# Walking a Three-Helix Minibinder Across a Replication Initiation Protein

The target is a replication initiation protein from Enterobacteriaceae, and the sequence shown may be only one domain of it. The binder is a minibinder of 74 residues.

Target sequence: MKLQEQQRKRLAESEIRLQLIKEGVIREGEEISVHSARKRWYAQRSLDAIKSRRKKAAERKRANRLAKLPYDEQRNEIARFILKRMPPDEAYWCTKERLEQLVARDLRQLELALTASPPH

Starting binder sequence: MTIAEVRRQIDVAIDQLDRVTDEAEYDEVADDAGRLLIRLRRQVKAGGSPDDAAFFTSAEERFRAAVERWRARR

In silico complex, binder last:
């Protein structure tokens, strides 16, 4: 009875460990309890969710500001933003054609952000 | 919304831009017009007729002109 319960617990923990190794949360052979490994997994997913939510909120805020501008002004603002965030060595070699491709990509993201149905 | 309905609402919104009297009203109407134009652009790309594409190009020019007129009178 107690032995069968201990065997079930070891099997469940082994499965949890394998899944956490597969996800890259822990390494194979790492000296860490399953409890601590679960805490690490939960903390990482909570932080990732917060970062993702903050990024999406910032993108939506920018999209809302751009939505009321004429198309050519939207494009010019996007180009300025891309060049501002580009590493200096990359910006030095950036061709006009490459910049136009990046602007077109970001314009499509703007369109999707502004035409998606709100959740509620 | 159908392309025809979106086109009609764009005409209404652009006409309203010339009647706005303060910045809060402008922001609301320009936001509506801008979002309708973005929606129409997507609809035209997805399967719009050449007439719908021509309407979009004309509507964008009218929107830009209306925005410029507001900026001159605010």
């Amino acid at each position: 009875m107690k032995l069968q319960e201990q065997q079930r617990k070891r099997l469940a923990e082994s499965e949890i460990r394998l899944q956490l190794i597969k996800e890259g949360v822990i390494r194979e052979g790492e000296e860490i309890s399953v409890h601590s490994a679960r805490k690490r997994w939960y903390a990482q997913r909570s932080l990732d969710a917060i970062k993702s939510r903050r990024k999406k909120a910032a993108e939506r805020k920018r999209a809302n500001r751009l939505a009321k501008l004429p198309y050519d002004e939207q494009r010019n603002e996007i180009a300025r933003f891309i060049l501002k965030r580009m590493p200096p060595d990359e910006a030095y070699w950036c061709t006009k054609e490459r910049l136009e491709q990046l602007v077109a990509r970001d314009l499509r993201q703007l369109e999707l952000a502004l035409t998606a149905s709100p959740p509620h | 919304m159908t392309i025809a309905e979106v086109r009609r609402q764009i005409d209404v919104a652009i006409d309203q831009l010339d009647r706005v009297t303060d910045e809060a009203e402008y922001d609301e109407v320009a936001d509506d017009a801008g979002r309708l134009l973005i929606r129409l652009r997507r609809q035209v790309k997805a399967g719009g007729s050449p007439d719908d594409a021509a309407f979009f190009t004309s509507a964008e020019e009218r929107f830009r002109a209306a925005v410029e007129r507001w900026r001159a009178r605010r």

Everything said here about structure and binding comes from computation; none of it was measured at the bench.

## The site and the two helices that face it

The target's site had three parts: a helical stretch with Asn64, Ala67 and Lys68; a short loop, Leu69 and Pro70, leading into a helix with Tyr71, Asp72, Glu73 and Gln74; and a later helix carrying Leu107, Glu111, Leu114 and Thr115. It mixed both charges with a few greasy patches.

The binder met it with helices 2 and 3. In the starting model, helix 2 placed Asp27 against the target's Lys68, and Arg41 and Lys45 against its Glu111. Helix 3 laid Phe63, Arg64 and Val67 over the target's Pro70, while Arg71 paired with its Glu73. Each mutant below was compared with the parent, meaning the best design up to that point.

## Helix 2: positions 32, 35 and 27

The first mutant, D32Q, replaced an acidic residue on helix 2 with a neutral, polar one. It was predicted to strengthen binding, and it became the parent. Neither Asp32 nor Gln32 held a steady contact with the target, so the contacts do not explain the gain.

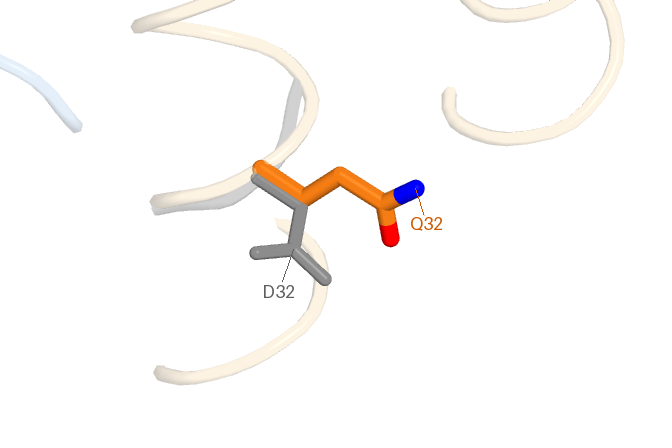
Close-up of D32Q, with the old side chain in gray and the new one in orange; no target residue, which would be blue, is close enough to be drawn. These views use one predicted model apiece and draw its polar contacts as dashes; the text follows the consensus of the predictions, so the two can differ.

Next came R35L, also on helix 2, which exchanged a long, charged side chain for a greasy one. Computed binding went down by a large margin, and the parent stayed as it was. Arg35 had hydrogen-bonded to the target's Asn64 and to the backbone of its Leu114. The model could not place the mutant reliably, so its new contacts cannot be read. Leucine's side chain cannot form hydrogen bonds, which probably contributed to the loss.

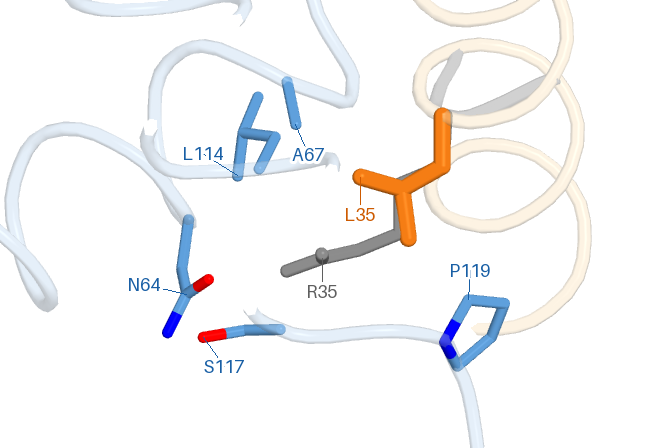
Close-up of R35L laid onto the earlier design's pose, with the target's Asn64, Ala67, Leu114, Ser117 and Pro119.

The mutation D27Y put a large aromatic ring near the start of the helix 2 contact surface. It was predicted to diminish binding severely and was not kept. In the parent, Asp27 formed a salt bridge with the target's Lys68. No trustworthy pose emerged for Tyr27. One likely reason is size: a bulky ring may not fit where a small acid had sat.

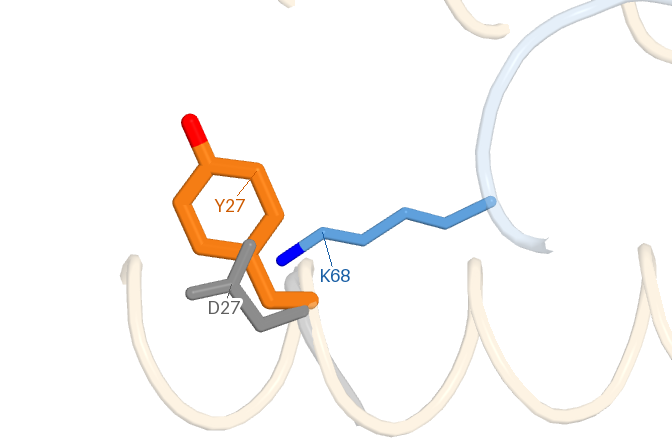
Close-up of D27Y laid onto the earlier design's pose, with the target's Lys68.

## Helix 3: positions 71, 60 and 64

On helix 3, R71V swapped a positively charged side chain for a short, nonpolar one. Predicted binding was far weaker, so Arg71 remained in the parent. That arginine had bridged to the target's Glu73, an attraction between opposite charges that valine cannot offer. This is the probable source of the trouble, although the mutant's own placement was too uncertain to show what replaced the bridge.

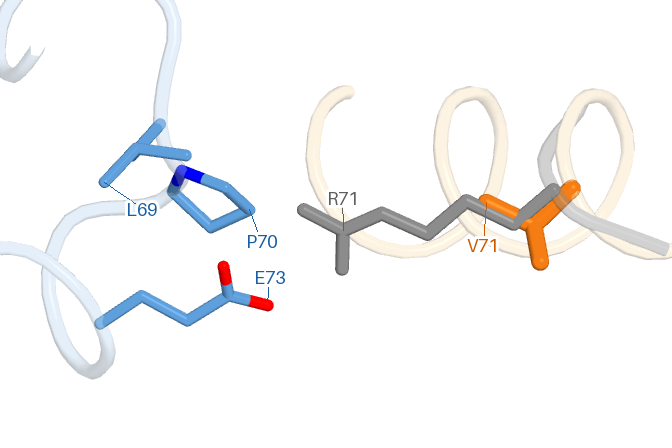
Close-up of R71V laid onto the earlier design's pose, with the target's Leu69, Pro70 and Glu73.

Further up helix 3, E60D kept the negative charge but shortened the side chain. This mutation was predicted to boost binding, and it joined D32Q in the parent. Glu60 had hydrogen-bonded to the backbone of the target's Tyr71; Asp60 kept that bond and also packed against Tyr71. The binder's Phe56 now packed there too, while Val67 let go of the target's Pro70. The shorter acid may have suited a closer fit around Tyr71.

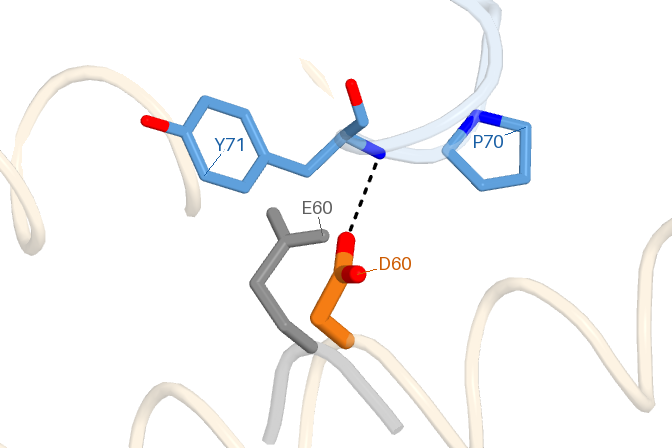
Close-up of E60D, with the target's Pro70 and Tyr71.

R64F, on the same helix, traded an arginine for an aromatic ring. Computed binding fell steeply, and the mutation was dropped. Arg64 had packed on the target's Pro70 and formed a salt bridge with its Asp72. A phenylalanine could in principle still pack on a proline, but it has no charge to offer an aspartate, which may be why the change was costly. With no dependable pose for the mutant, that remains a guess.

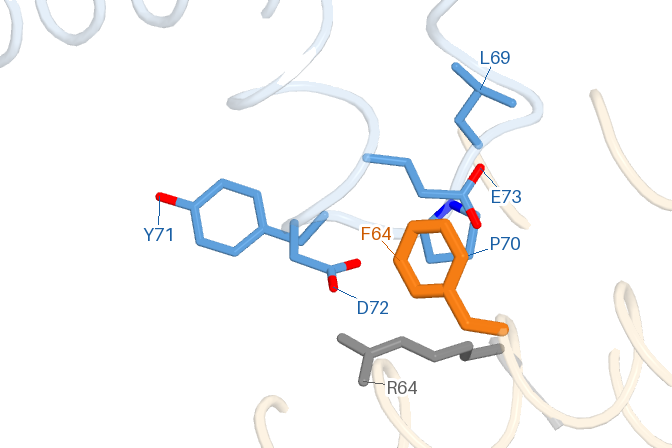
Close-up of R64F laid onto the earlier design's pose, with the target's Leu69, Pro70, Tyr71, Asp72 and Glu73.

## Between the helices: positions 42, 60 and 35

Back on helix 2, R42V replaced a long, charged side chain with a compact, nonpolar one. Predicted binding was much stronger, and Val42 entered the parent. Arg42 had packed on the target's Glu111 and Thr115 and hydrogen-bonded to Thr115. Val42 kept only the packing on Glu111, and the binder's Arg35 lost its bond to the backbone of Leu114. Fewer contacts, then, accompanied a better result. Perhaps a small nonpolar side chain suited this spot better than a long charged one, but the contacts alone do not account for so large a gain.

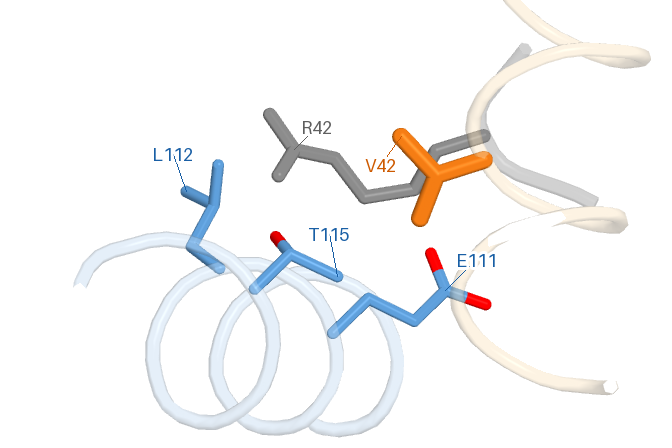
Close-up of R42V, with the target's Glu111, Leu112 and Thr115.

The mutant D60I returned to helix 3 and put a branched, greasy side chain where the short acid had been. It was predicted to weaken binding greatly, and Asp60 stayed. The parent's Asp60 hydrogen-bonded to the backbone of the target's Tyr71 and packed on that residue. Isoleucine's side chain can pack but cannot hydrogen-bond, a likely part of the cost. Its actual position could not be modelled with confidence.

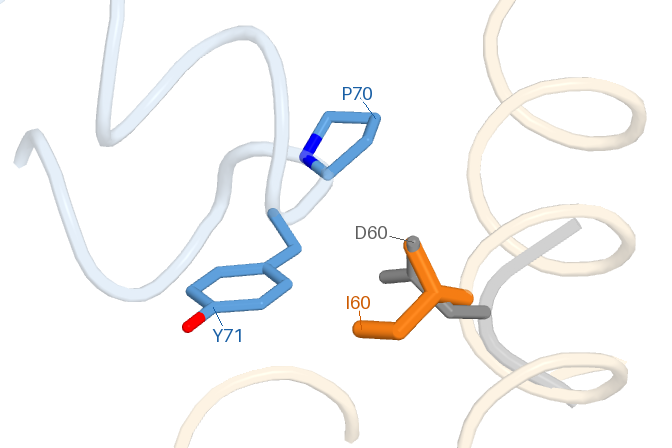
Close-up of D60I laid onto the earlier design's pose, with the target's Pro70 and Tyr71.

V42F tested a much larger nonpolar side chain at position 42 on helix 2. Computed binding went down sharply, leaving Val42 in the parent. Where valine had packed on the target's Glu111, the phenylalanine packed on Leu112 instead. Arg64 of the binder picked up a salt bridge with the target's Asp72, yet the prediction was still poor. The ring was probably too big for a place that valine filled neatly.

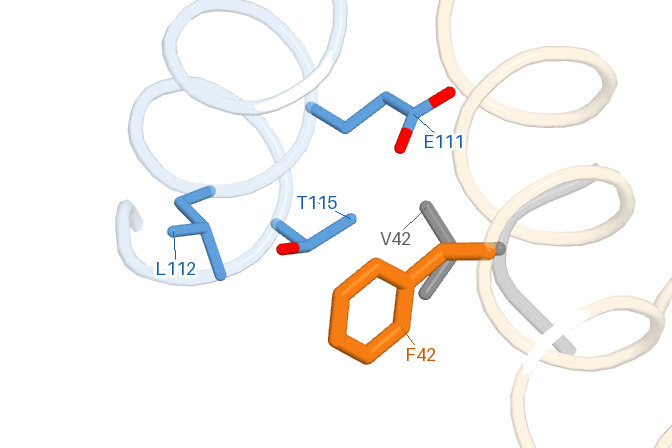
Close-up of V42F, with the target's Glu111, Leu112 and Thr115.

At position 35 of helix 2, R35I offered a different greasy replacement for arginine. Predicted binding was again far weaker than the parent's, and the mutation went no further. By this stage Arg35 had one listed contact, its hydrogen bond to the target's Asn64. Isoleucine, like leucine, has no side-chain group able to make such a bond, which fits both results. Here too the modelled complex was too unsure to reveal new contacts.

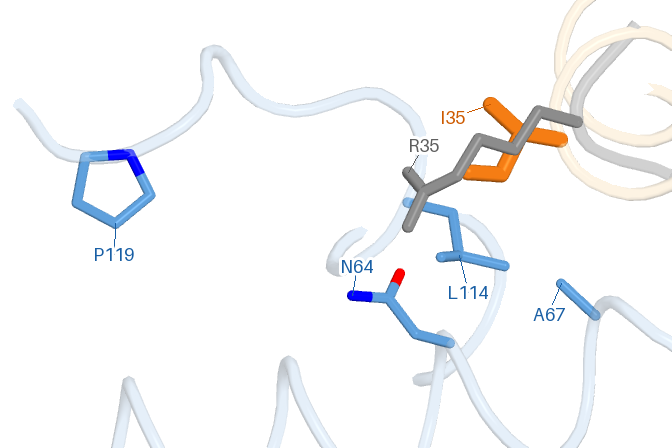
Close-up of R35I laid onto the earlier design's pose, with the target's Asn64, Ala67, Leu114 and Pro119.

## Around the loop: positions 71, 34 and 56

R71V was then tried again on helix 3, this time in a parent carrying D32Q, E60D and R42V. It was predicted to diminish binding by a wide margin, so arginine was retained. This time the model showed the consequences: Val71 had no steady contact with the target, and the bridge to Glu73 was gone. The binder's Arg64 reached both Asp72 and Glu73 of the target, but its Asp60 now sat near Asp72, a pairing of like charges. Arg64's new bridges evidently did not make up for the loss of a positive charge at position 71.

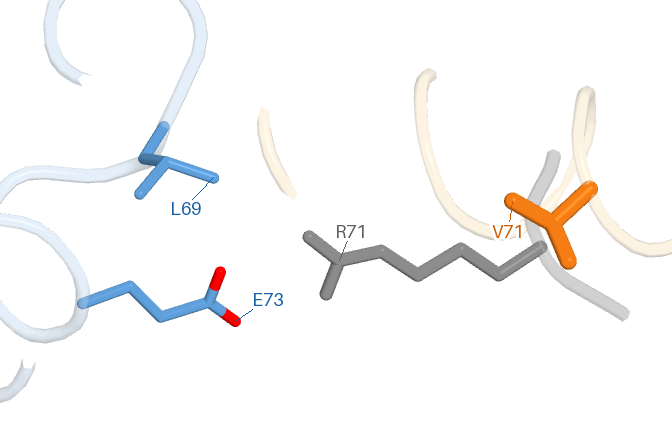
Close-up of R71V in the later parent, with the target's Leu69 and Glu73.

With G34S, the smallest residue on helix 2 gained a short, polar side chain. Computed binding dropped heavily, and Gly34 was kept. Glycine had made only slight contact with the target's Ala67. Serine hydrogen-bonded to the backbone of Ala67 and to Gln74, and packed on Lys68, while the binder's Asp31 and Phe63 both lost their packing on Lys68. The added bulk may have disturbed those neighbors, though the contacts gained and lost do not settle why the penalty was so large.

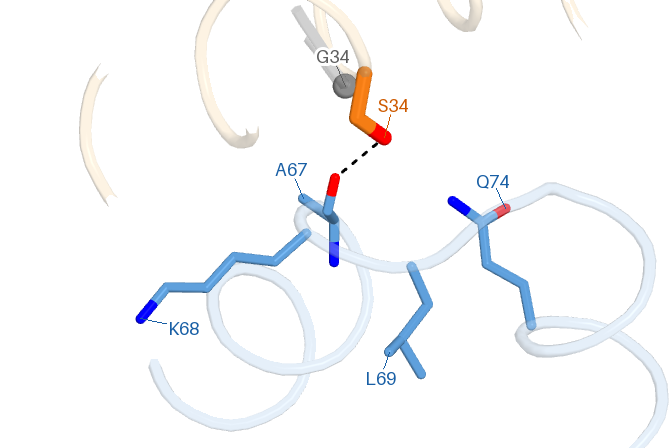
Close-up of G34S, with the target's Ala67, Lys68, Leu69 and Gln74.

On helix 3, F56L exchanged an aromatic ring for a smaller, nonaromatic side chain. Predicted binding was plainly weaker, and Phe56 stayed in the parent. Phe56 had packed on the target's Tyr71; Leu56 made no steady contact. Val67 regained its packing on Pro70, but the binder's Arg41 lost its hydrogen bond to Gln74 and both its packing and its salt bridge with Glu111. Losing the ring that rested on Tyr71 probably mattered, alongside this wider loosening.

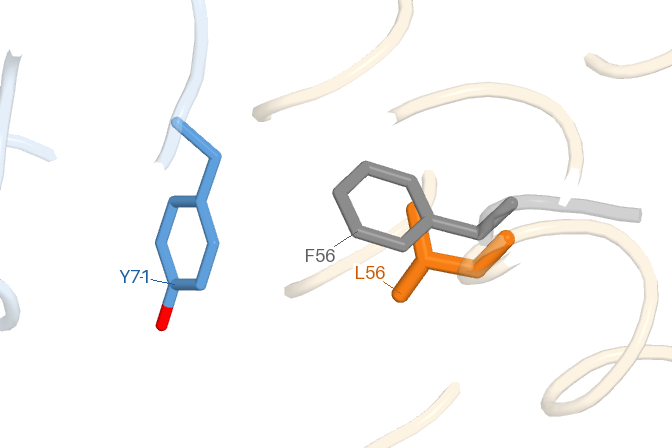
Close-up of F56L, with the target's Tyr71.

The mutant R71Q kept a polar side chain at position 71 but removed its charge. It was predicted to weaken binding, plainly though not drastically, and was set aside. Gln71 held no steady contact in place of Arg71's bridge to the target's Glu73, and Asp60 again lay near the like-charged Asp72. Polarity alone, it seems, did not replace the positive charge.

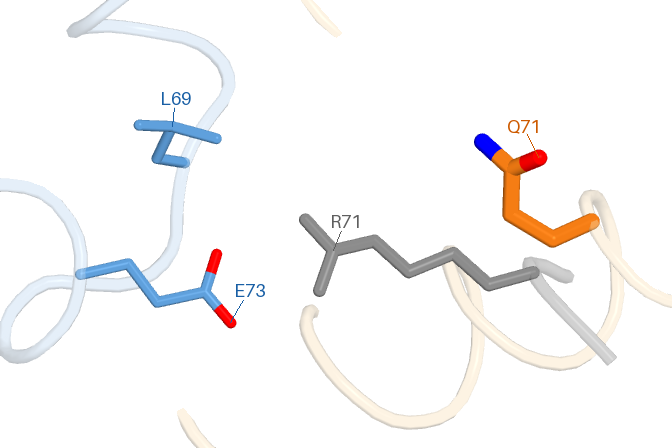
Close-up of R71Q, with the target's Leu69 and Glu73.

## The charged stretch of helix 2: positions 45, 27, 42 and 41

K45R exchanged one positively charged side chain for another on helix 2. Computed binding was essentially unchanged, and the parent kept its lysine. Both residues formed a salt bridge with the target's Glu111, which fits the level result. Arg45 also came near the target's Arg108, a like charge that may have offset any advantage.

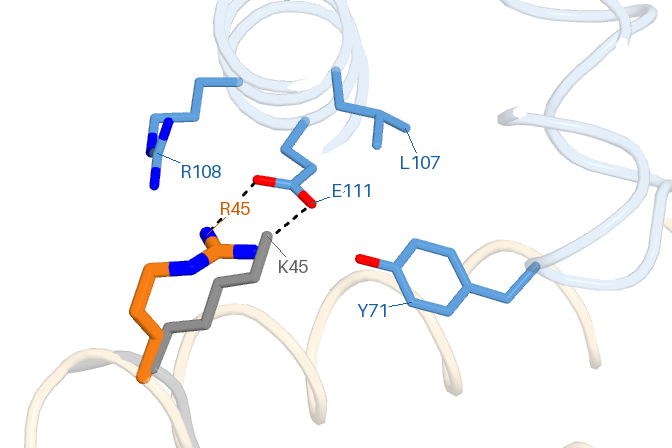
Close-up of K45R, with the target's Tyr71, Leu107, Arg108 and Glu111.

D27N made a subtle change near the other end of that surface, removing a charge while barely altering size. Predicted binding held about level, and Asp27 remained. The salt bridge to the target's Lys68 became a hydrogen bond to the same residue. A small polar side chain was apparently enough here, with or without the charge.

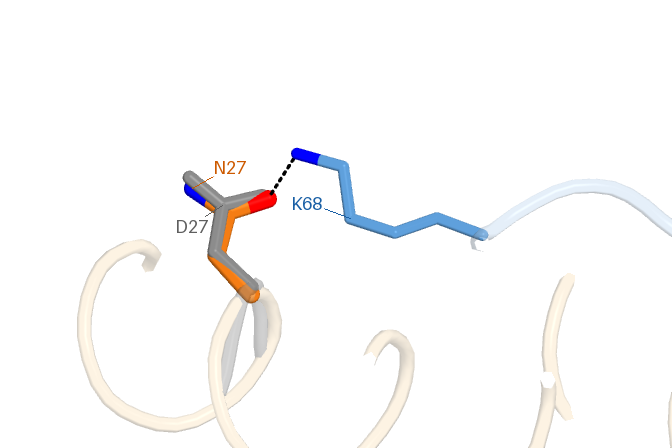
Close-up of D27N, with the target's Lys68.

V42A trimmed the nonpolar side chain at position 42 to a single methyl group. It was predicted to weaken binding markedly, so Val42 was retained. Alanine only grazed the target's Glu111, where valine had packed, and the binder's Arg41 lost its hydrogen bond to Gln74. Alanine was probably too small to fill the space.

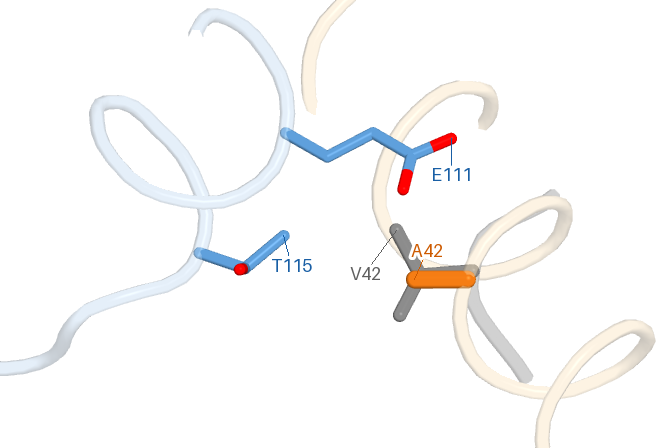
Close-up of V42A, with the target's Glu111 and Thr115.

Finally, R41K kept the positive charge on helix 2 but changed the group that carried it. Computed binding went down by a large step, and Arg41 stayed in place. Arg41 had packed on the target's Tyr71 and Glu111, bridged to Glu111 and hydrogen-bonded to Gln74. Lysine has fewer hydrogen-bonding groups, so it may not have served all these partners at once. The mutant's pose was too doubtful to check.

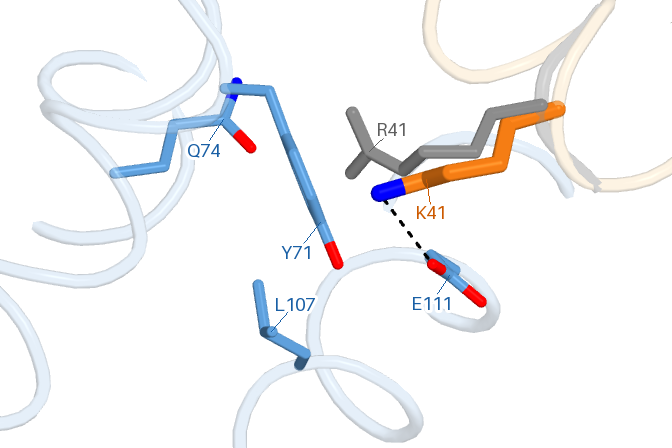
Close-up of R41K laid onto the earlier design's pose, with the target's Tyr71, Gln74, Leu107 and Glu111.

The best design overall was therefore the parent carrying D32Q + E60D + R42V, with predicted binding far stronger than the starting design's.

Final binder sequence: MTIAEVRRQIDVAIDQLDRVTDEAEYDEVADQAGRLLIRLRVQVKAGGSPDDAAFFTSADERFRAAVERWRARR

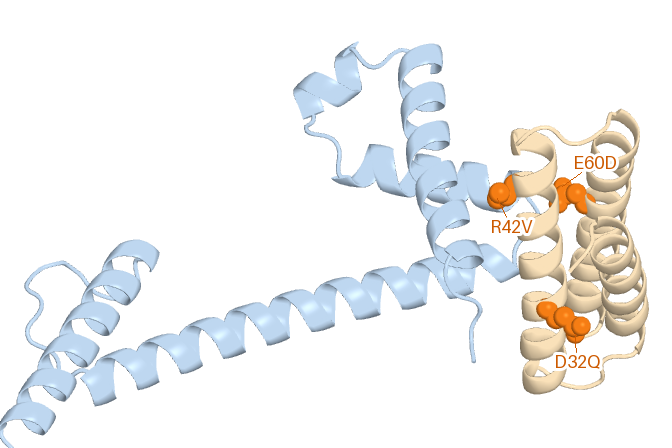
The whole final complex, with the target in pale blue, the binder in pale orange, and the side chains that differ from the start as orange spheres.

## What this target wants from a binder

The predictions favored a binder that matched the target's charges at the edges and fitted closely around Tyr71 and Glu111. On helix 2, Arg41 appeared central: it touched Tyr71, Gln74 and Glu111, and even lysine was a poor substitute. Position 45 was more forgiving, since either lysine or arginine could pair with Glu111. Position 42 favored a mid-sized nonpolar side chain: valine outdid arginine, phenylalanine and alanine.

Position 35 called for a side chain able to hydrogen-bond with Asn64; both greasy replacements fared badly, and no other polar residue was tried. Position 27 accepted a small polar partner for Lys68, charged or not, but not a bulky ring. Glycine was favored at position 34, where even serine was costly despite its extra contacts. Gln32 helped without touching the target, for reasons the model left open.

On helix 3, the short acid at position 60 suited Tyr71 better than glutamate or isoleucine, and an aromatic ring at position 56 supported it. Position 71 needed a positive charge facing Glu73. Arg64 was worth keeping near Pro70 and Asp72, though only phenylalanine was tested against it. Ile38 and Phe63 packed on the target in the final model but were never varied, so their importance is untested.

The predictions advised against greasy side chains where arginine or aspartate met a polar partner, and against added bulk at tight positions. They also warned against counting contacts: Val42 made fewer than the arginine it replaced and did better, while Ser34 made more than glycine and did worse.